# Reading an antibody interface with a PASTA domain-containing protein

The starting design is an antibody Fv that rests its three heavy-chain binding loops against a PASTA domain-containing protein from Hyphomicrobiales. CDR-H1 lies along a target strand and the loop that follows it, CDR-H2 meets a helix, and CDR-H3 reaches across helical and loop residues.

Target sequence: MPKFTVRRGRRYQATLSLGLLESFASNDMIAERLRTAGFSEVDVEGTGASRSAQAVWANDDATAEMPSQVLSVTEIELA

Starting design: VH: EVQLVESGGGLVQPGRSLRLSCAASGFFFSLFYMNWVRQAPGKGLEWVSGIYVVGGSTSYADSVQGRFTISRDNGKNSLYLQMNSLRAEDTALYFCARAKSLLGFNGELDVWGQGTMVTVSS VL: QSELTQPRSVSGSPGQSVTISCTGSSSNIGGENVVHWYQQHPGKAPKLLISGNSNRPSGVPDRFSGSKSGNTASLTISGLQAEDEADYYCQSSDGSDKNAVFGTGTDVTVL

Predicted starting complex, target first:
């Protein structure tokens, strides 16, 4: 499982690769999962197995494993 | 490093209650589907219950439905199992286990604790 | 009954191959569901051995391989070694995305 570092107040973009049954999940369902984890300003796009997410980390800085569906996490500029 | 540590097991009389805890570290706990799996002495593995990240989406084996309640506290990185109306057949080593899948409820269990022993006996 | 059927025991000499079957129904192993395998040494917690029918997690030797056909999954241990003596369990869903189902378990003995 890859580890990712997220810092309070920074914006991230992530690519998600979903399994077959997971690919029917709505973007709202995925966004709610991310909000519960401590992300804010969550926007999820795409359909099927390949999704993209942007969000701001709202909690204390952390480095930890994320689920294997999270392929990449890249810090991006705040818009 | 990723760890799961169970606690709260012990000897209890039939009909009584017990609450198990599982402390997690090394991963973003709130993003993972979490499970309890039990193993009676000398027997095989039996899935007991699972809890998804949000909304209290929970599932239970038929053998414990209505008696056990799984819960989690994402702020404390902790998983719980409230076991009510305990029976002799609930005697087992209870493992906390992490599912690898964000959205898949039946994902592989890639991290296990060492278990906490529950003995239900008069 | 939400159990997957495995043979009670399997044995082989060092260097031989053994195969463990895991049989269910169209509602669990069949169709689009995947099967995972776990190894458990005495007194230890289970360890994920094979995921998604045939994928080996990092650190699992390539002598372990998995496959699925119809309602049956198979775990093969080729080149059997003494440390492979353990209990092995398959796992799938019970036809829902919420419930897990384990196999009955197989005791592997190295002769």
């Amino acid at each position: 499982m890859p580890k990712f570092t997220v810092r309070r107040g920074r914006r991230y973009q992530a690519t998600l690769s979903l399994g077959l049954l997971e690919s029917f999940a709505s973007n709202d369902m995925i966004a709610e999962r991310l909000r519960t984890a401590g992300f804010s300003e969550v926007d999820v796009e795409g359909t099927g197995a390949s999704r993209s997410a942007q969000a701001v980390w709202a909690n204390d800085d952390a480095t930890a494993e994320m689920p294997s569906q999270v392929l990449s996490v890249t810090e991006i500029e705040l818009a | 490093e990723v760890q799961l540590v169970e606690s709260g097991g012990g000897l209890v009389q039939p009909g009584r209650s017990l609450r198990l805890s599982c402390a997690a570290s090394g991963f973003f706990f709130s993003l993972f589907y979490m499970n309890w799996v039990r193993q009676a002495p000398g027997k095989g593995l039996e899935w007991v219950s699972g809890i998804y990240v949000v909304g209290g989406s929970t599932s239970y084996a038929d053998s414990v439905q209505g008696r056990f309640t799984i819960s989690r506290d994402n702020g404390k990185n902790s998983l719980y199992l409230q076991m009510n109306s305990l029976r002799a057949e609930d005697t087992a080593l209870y493992f906390c286990a992490r599912a690898k899948s964000l959205l898949g409820f039946n994902g592989e269990l890639d991290v296990w604790g060492q278990g906490t022993m529950v003995t239900v006996s008069s | 009954q939400s159990e997957l059927t495995q043979p009670r025991s399997v044995s082989g000499s060092p260097g031989q191959s053994v195969t463990i079957s895991c049989t269910g129904s169209s509602s669990n192993i069949g169709g689009e569901n995947v099967v995972h395998w776990y190894q458990q040494h005495p007194g230890k917690a289970p360890k994920l051995l094979i995921s998604g029918n045939s994928n080996r997690p990092s650190g699992v030797p390539d002598r372990f391989s998995g496959s699925k056909s119809g309602n049956t999954a198979s775990l093969t241990i080729s080149g059997l070694q003494a440390e492979d003596e353990a209990d092995y369990y398959c796992q799938s869903s019970d036809g829902s995305d919420k419930n897990a189902v384990f196999g009955t378990g197989t005791d592997v003995t190295v002769l």

All structures and effects described here come from computation, not from experiment. H: and L: mark the antibody's heavy and light chains, and residues without a prefix belong to the target. Numbering runs sequentially along each chain. Each step makes a substitution in the template, meaning the best design so far.

## H: serine 30 to methionine

What's the verdict on methionine at this CDR-H1 position? Unfavourable, with weaker predicted binding. H:Ser30 sits against Ala37 on the target helix, whereas the methionine variant cannot be placed reliably. The longer side chain may lack room, and the template keeps serine.

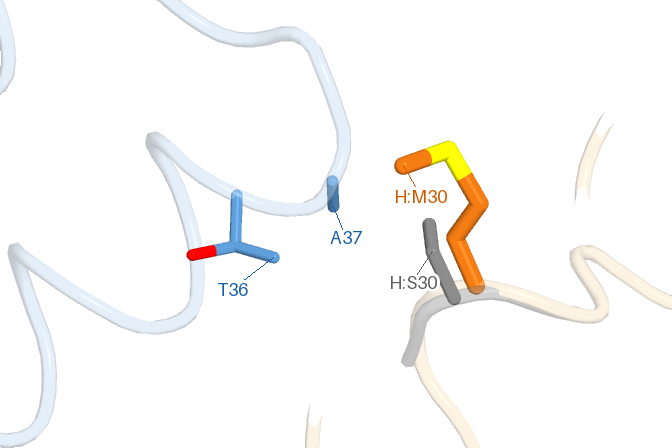
H: serine 30 to methionine near Thr36 and Ala37, with the old side chain gray, the new one orange and target residues blue. In every panel, a dashed line is a polar contact in that particular model; some don't hold up in repeat predictions, and the text doesn't count them.

## H: leucine 31 to glutamine

How would binding shift with glutamine next door? It would likely weaken sharply, so leucine stays. H:Leu31 lies between Ala37 and Pro67, both nonpolar. Glutamine yields no dependable model of the complex, perhaps because burying its polar amide there is costly.

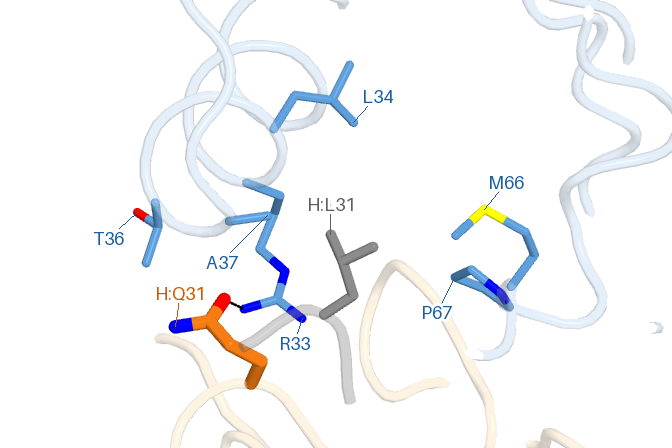
H: leucine 31 to glutamine, beside Ala37, Met66 and Pro67.

## H: arginine 98 to tryptophan

Is tryptophan at the base of CDR-H3 a gain or a loss? A predicted loss, so arginine remains. H:Arg98 forms a salt bridge with Glu65. The variant's placement is uncertain, but an uncharged ring cannot reproduce that pairing of charges.

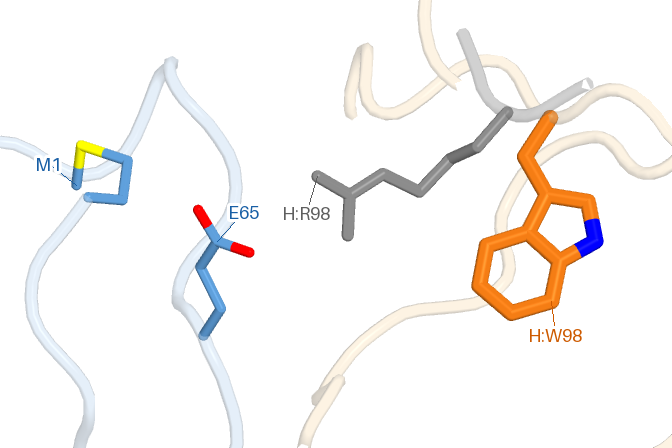
H: arginine 98 to tryptophan, with Met1 and Glu65.

## H: leucine 31 to asparagine

What's the verdict on asparagine in place of this leucine? Very unfavourable, with much weaker binding expected. Asparagine is near leucine in size, yet no convincing pose emerges, which suggests that Ala37 and Pro67 need a hydrophobic partner. The template is unchanged.

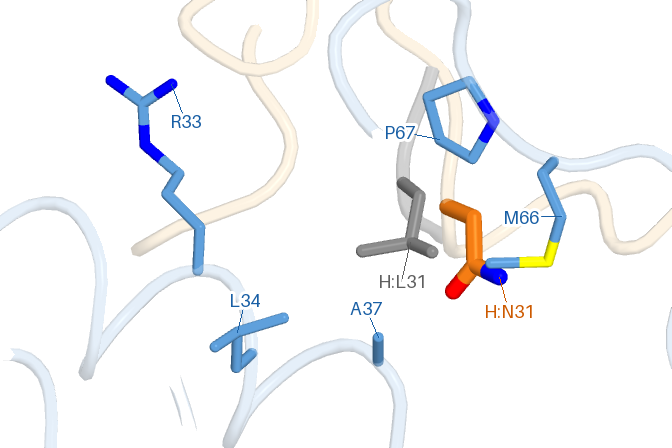
H: leucine 31 to asparagine, near Ala37, Met66 and Pro67.

## H: valine 53 to serine

How would binding respond to serine at this CDR-H2 position? It is predicted to strengthen, and this variant becomes the template. H:Val53 presses against Arg33 and Thr36, while serine only grazes Thr36.

The new contacts appear in CDR-H1, where the backbones of H:Ser30 and H:Leu31 hydrogen-bond to Arg33, and H:Leu31 reaches Met66. Removing a branched side chain may let the neighbouring loop settle closer.

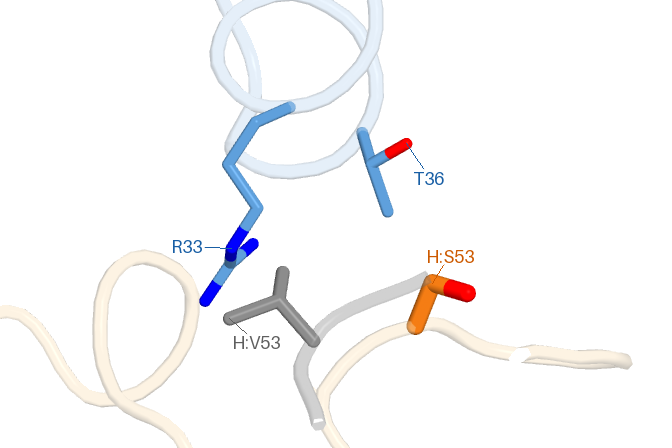
H: valine 53 to serine, beside Arg33 and Thr36.

## H: glycine 26 to leucine

Does leucine at the start of CDR-H1 help or hurt? It seems to hurt in the model, so glycine stays. Both residues make the same backbone-to-backbone hydrogen bond with Glu65, leaving the loss unexplained by contacts. The loop may benefit from glycine's flexibility.

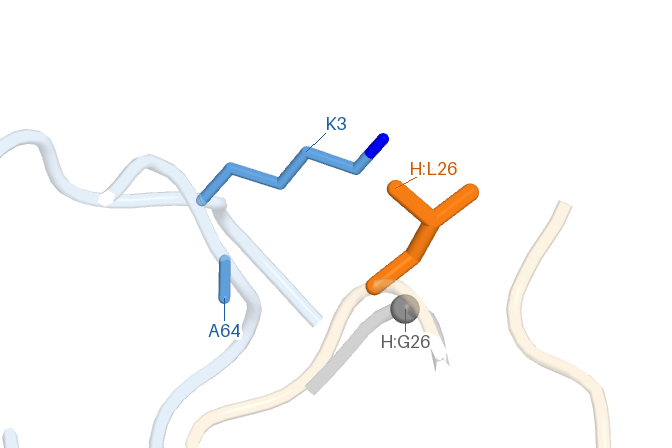
H: glycine 26 to leucine, with Lys3 and Ala64.

## H: phenylalanine 105 to tyrosine

What's the verdict on tyrosine here in CDR-H3? Neutral, with predicted binding about the same. Either ring rests on Leu21 and Glu22, and the added hydroxyl finds no new partner. Elsewhere, H:Phe32 loses touch with Glu65. The template keeps phenylalanine.

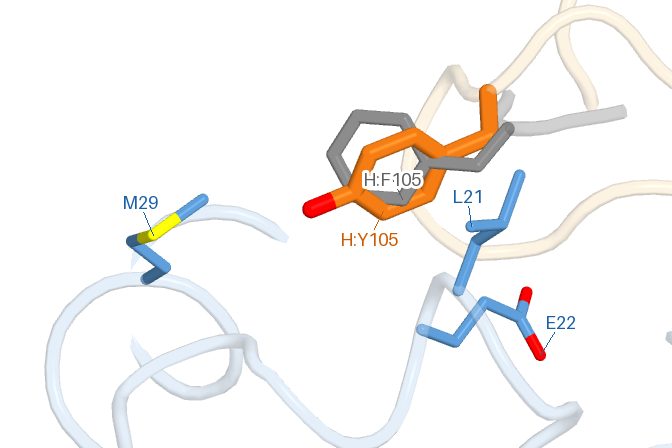
H: phenylalanine 105 to tyrosine, near Leu21, Glu22 and Met29.

## H: phenylalanine 32 to isoleucine

How would binding shift if this CDR-H1 ring became isoleucine? It would likely fall steeply, so the ring stays. H:Phe32 covers Met1 and the stretch from Glu65 to Pro67. Isoleucine leaves the complex poorly defined, suggesting that a branched hydrophobic group cannot replace a broad, flat one.

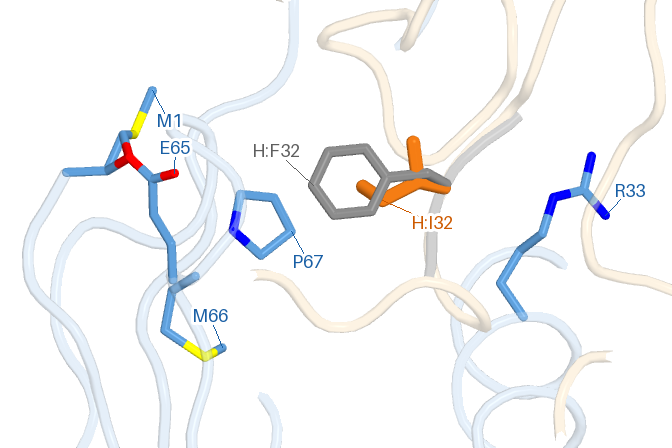
H: phenylalanine 32 to isoleucine, with Met1, Glu65, Met66 and Pro67.

## H: phenylalanine 28 to arginine

Is arginine at this CDR-H1 position a gain or a loss? A large predicted loss, leaving the template as it is. H:Phe28 nestles among Val6, Trp57, Ala62, Ala64 and Met66, its backbone hydrogen-bonded to that of Glu65. The variant has no trustworthy pose, plausibly because this hydrophobic patch cannot accommodate a charge.

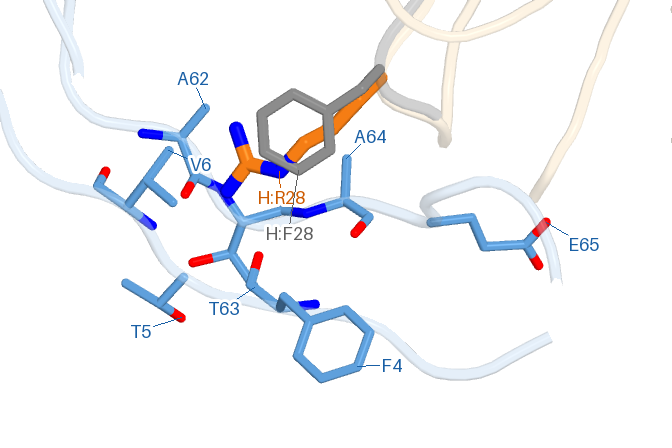
H: phenylalanine 28 to arginine, laid onto the earlier design's pose near Val6, Ala62, Ala64 and Glu65.

## H: lysine 100 to histidine

What's the verdict on histidine at this CDR-H3 position? Very favourable: predicted binding improves greatly, and histidine joins the template. H:Lys100 touches only Met1. Histidine keeps that contact, leans on Pro67 and Ser68, and hydrogen-bonds to the Ser68 backbone, while its own backbone bonds to Gln69. A compact ring with polar nitrogens appears to suit this target loop better than a long, flexible chain.

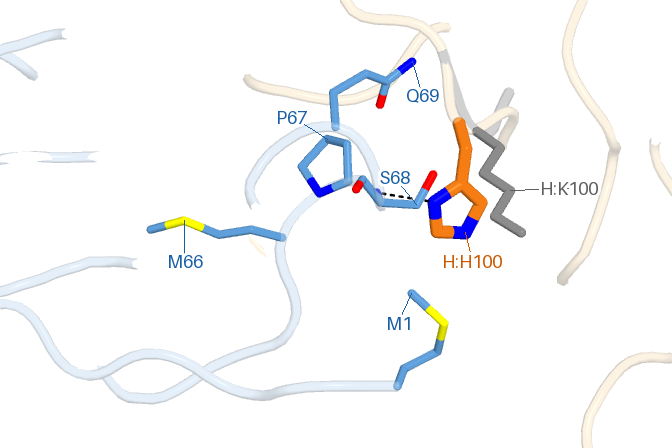
H: lysine 100 to histidine, beside Met1, Pro67, Ser68 and Gln69.

## H: leucine 31 to phenylalanine

How would binding change with phenylalanine replacing this leucine? It is expected to weaken greatly, so leucine remains. The ring retains leucine's contacts and adds Leu34. Elsewhere some contacts form, but the backbone hydrogen bonds from H:Tyr52 to Arg33 and H:His100 to Gln69 disappear, and L:Glu32 leaves Leu20. The extra bulk may push the wider interface out of alignment.

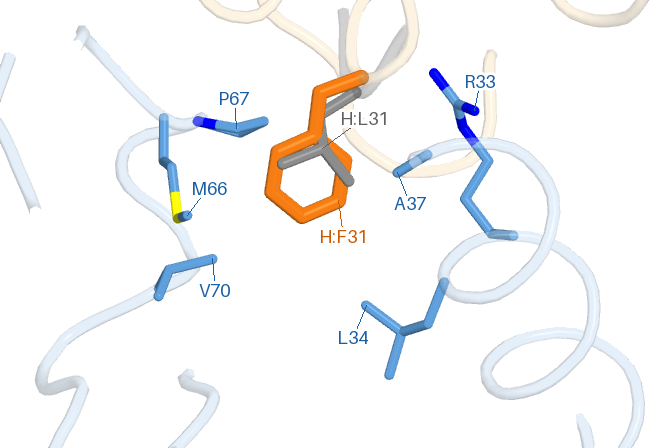
H: leucine 31 to phenylalanine, among Arg33, Leu34, Ala37, Met66 and Pro67.

## H: tyrosine 52 to lysine

Does lysine here in CDR-H2 bring a gain or a loss? A computed loss, so tyrosine stays. H:Tyr52 lies against Arg33 and hydrogen-bonds to it through its backbone. Lysine holds no lasting target contact, possibly because the positive charges repel. In CDR-H3, a hydrogen bond to Ser68 forms while those from H:His100 to Gln69 and H:Leu102 to Glu22 vanish.

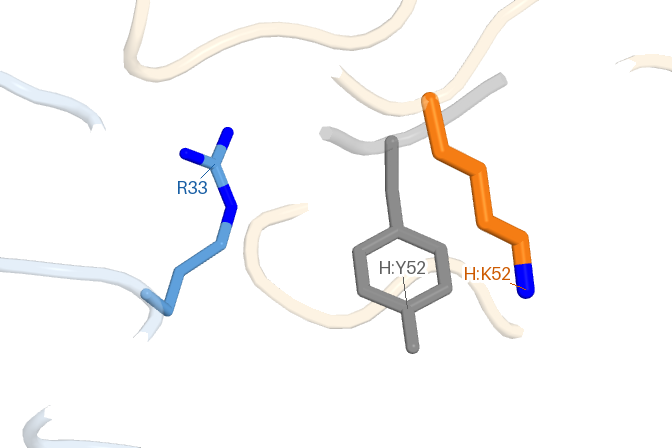
H: tyrosine 52 to lysine, beside Arg33.

## L: aspartate 97 to glycine

What's the verdict on glycine at this CDR-L3 position? Favourable: predicted binding improves, and the substitution is carried forward. Both residues merely brush Leu21, so the contacts do not explain the gain. Shedding a charge beside a hydrophobic residue could help, as could a more flexible loop.

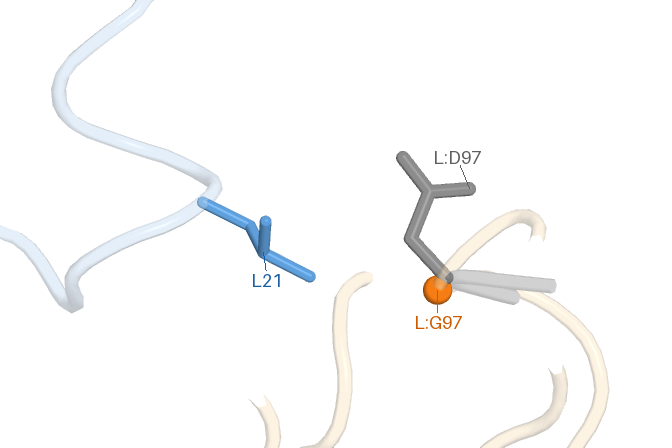
L: aspartate 97 to glycine, near Leu21.

## H: serine 101 to leucine

How would binding shift if this CDR-H3 serine became leucine? It would likely drop sharply, so serine is kept. H:Ser101 makes only glancing contact with Glu22 and Gln69, yet the leucine variant cannot be positioned with confidence. A bulky nonpolar group may fit badly between these polar neighbours.

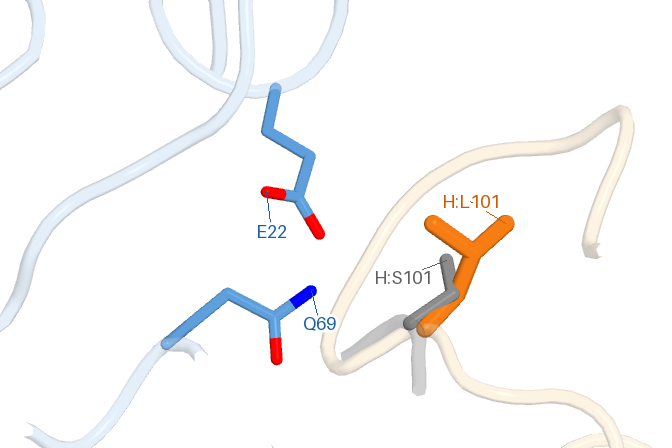
H: serine 101 to leucine, with Glu22 and Gln69.

## H: phenylalanine 28 to arginine, on the current template

Is this arginine a gain or a loss now that the template has changed? Again a large predicted loss, and it is set aside. H:Phe28 still occupies the patch around Val6 and Trp57, and arginine again gives no reliable pose. The intervening gains apparently cannot compensate.

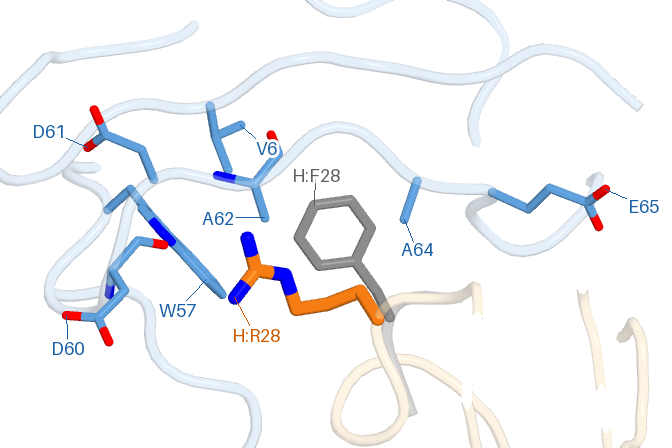
H: phenylalanine 28 to arginine, overlaid on the earlier design's pose near Val6, Trp57, Ala62 and Ala64.

## H: phenylalanine 105 to glycine

What's the verdict on trading this ring for glycine? Very unfavourable, with far weaker predicted binding, so phenylalanine remains. Its packing against Leu21 and Glu22 disappears, as does the H:Leu31 backbone bond to Arg33, although H:Leu103 picks up Ala25. Since tyrosine is tolerated, the ring's surface probably matters.

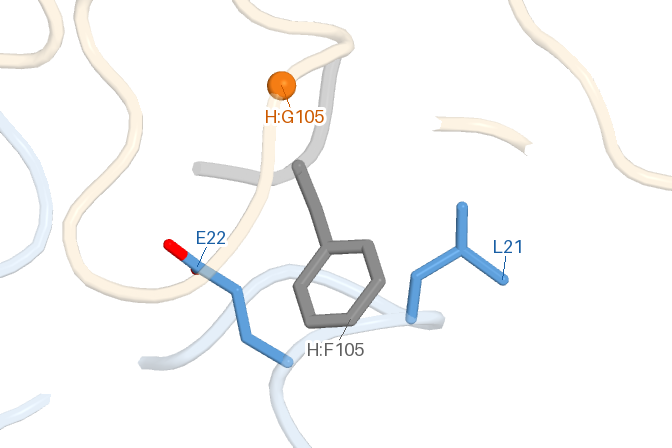
H: phenylalanine 105 to glycine, beside Leu21 and Glu22.

## H: histidine 100 to tyrosine

How would binding respond to tyrosine in place of this histidine? It would likely weaken a great deal, and histidine stays. H:His100 fits against Met1, Pro67 and Ser68, while the variant's arrangement is unresolved. Tyrosine may be too long to reproduce the hydrogen bond to the Ser68 backbone.

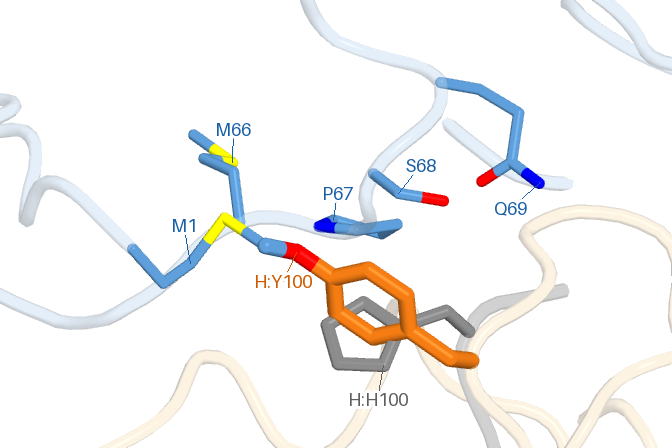
H: histidine 100 to tyrosine, near Met1, Pro67, Ser68 and Gln69.

## H: phenylalanine 32 to tyrosine

Is tyrosine at this CDR-H1 position a gain or a loss? A large predicted loss, so the template stands. H:Phe32 lies on Glu65, Met66 and Pro67, and adding a hydroxyl leaves no credible pose. There may be neither room nor a hydrogen-bond partner for it.

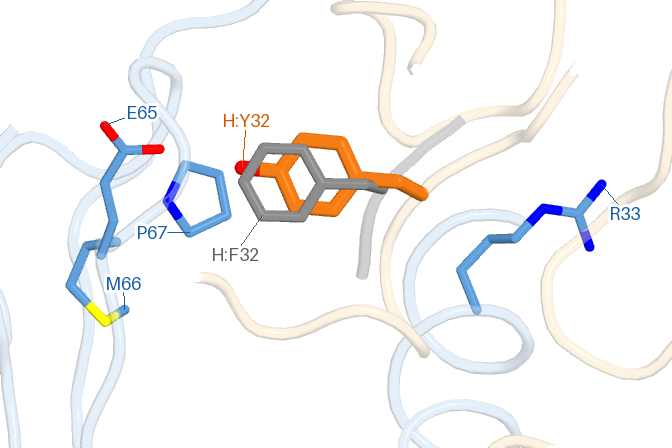
H: phenylalanine 32 to tyrosine, with Arg33, Glu65, Met66 and Pro67.

## The resulting design

The best design combines H: valine 53 to serine, H: lysine 100 to histidine and L: aspartate 97 to glycine. It is predicted to bind far better than the start, with a confidently modelled interface.

Final design: VH: EVQLVESGGGLVQPGRSLRLSCAASGFFFSLFYMNWVRQAPGKGLEWVSGIYSVGGSTSYADSVQGRFTISRDNGKNSLYLQMNSLRAEDTALYFCARAHSLLGFNGELDVWGQGTMVTVSS VL: QSELTQPRSVSGSPGQSVTISCTGSSSNIGGENVVHWYQQHPGKAPKLLISGNSNRPSGVPDRFSGSKSGNTASLTISGLQAEDEADYYCQSSDGSGKNAVFGTGTDVTVL

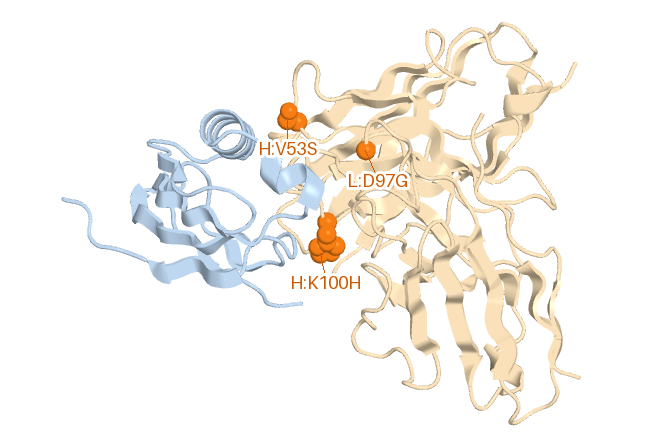
The whole final complex, with the target pale blue, the binder pale orange and side chains that differ from the start as orange spheres.

## What this target wants from a binder

The predictions favour closely fitted hydrophobic side chains in CDR-H1: H:Phe28 in the patch around Val6 and Trp57, H:Leu31 between Ala37 and Pro67, and H:Phe32 across Glu65 to Pro67. Around them, they favour H:Arg98 paired with Glu65, H:His100 hydrogen-bonded to the Ser68 loop, H:Tyr52 against Arg33, and an aromatic ring at H:105 over Leu21 and Glu22.

Small residues fare better at H:26, H:30, H:53, H:101 and L:97. The models argue against charges or polar groups in the hydrophobic CDR-H1 positions, lysine facing Arg33, and extra bulk at H:31 or H:100. Shape appears to count alongside chemistry, since even hydrophobic replacements at H:31 and H:32 bring large predicted losses.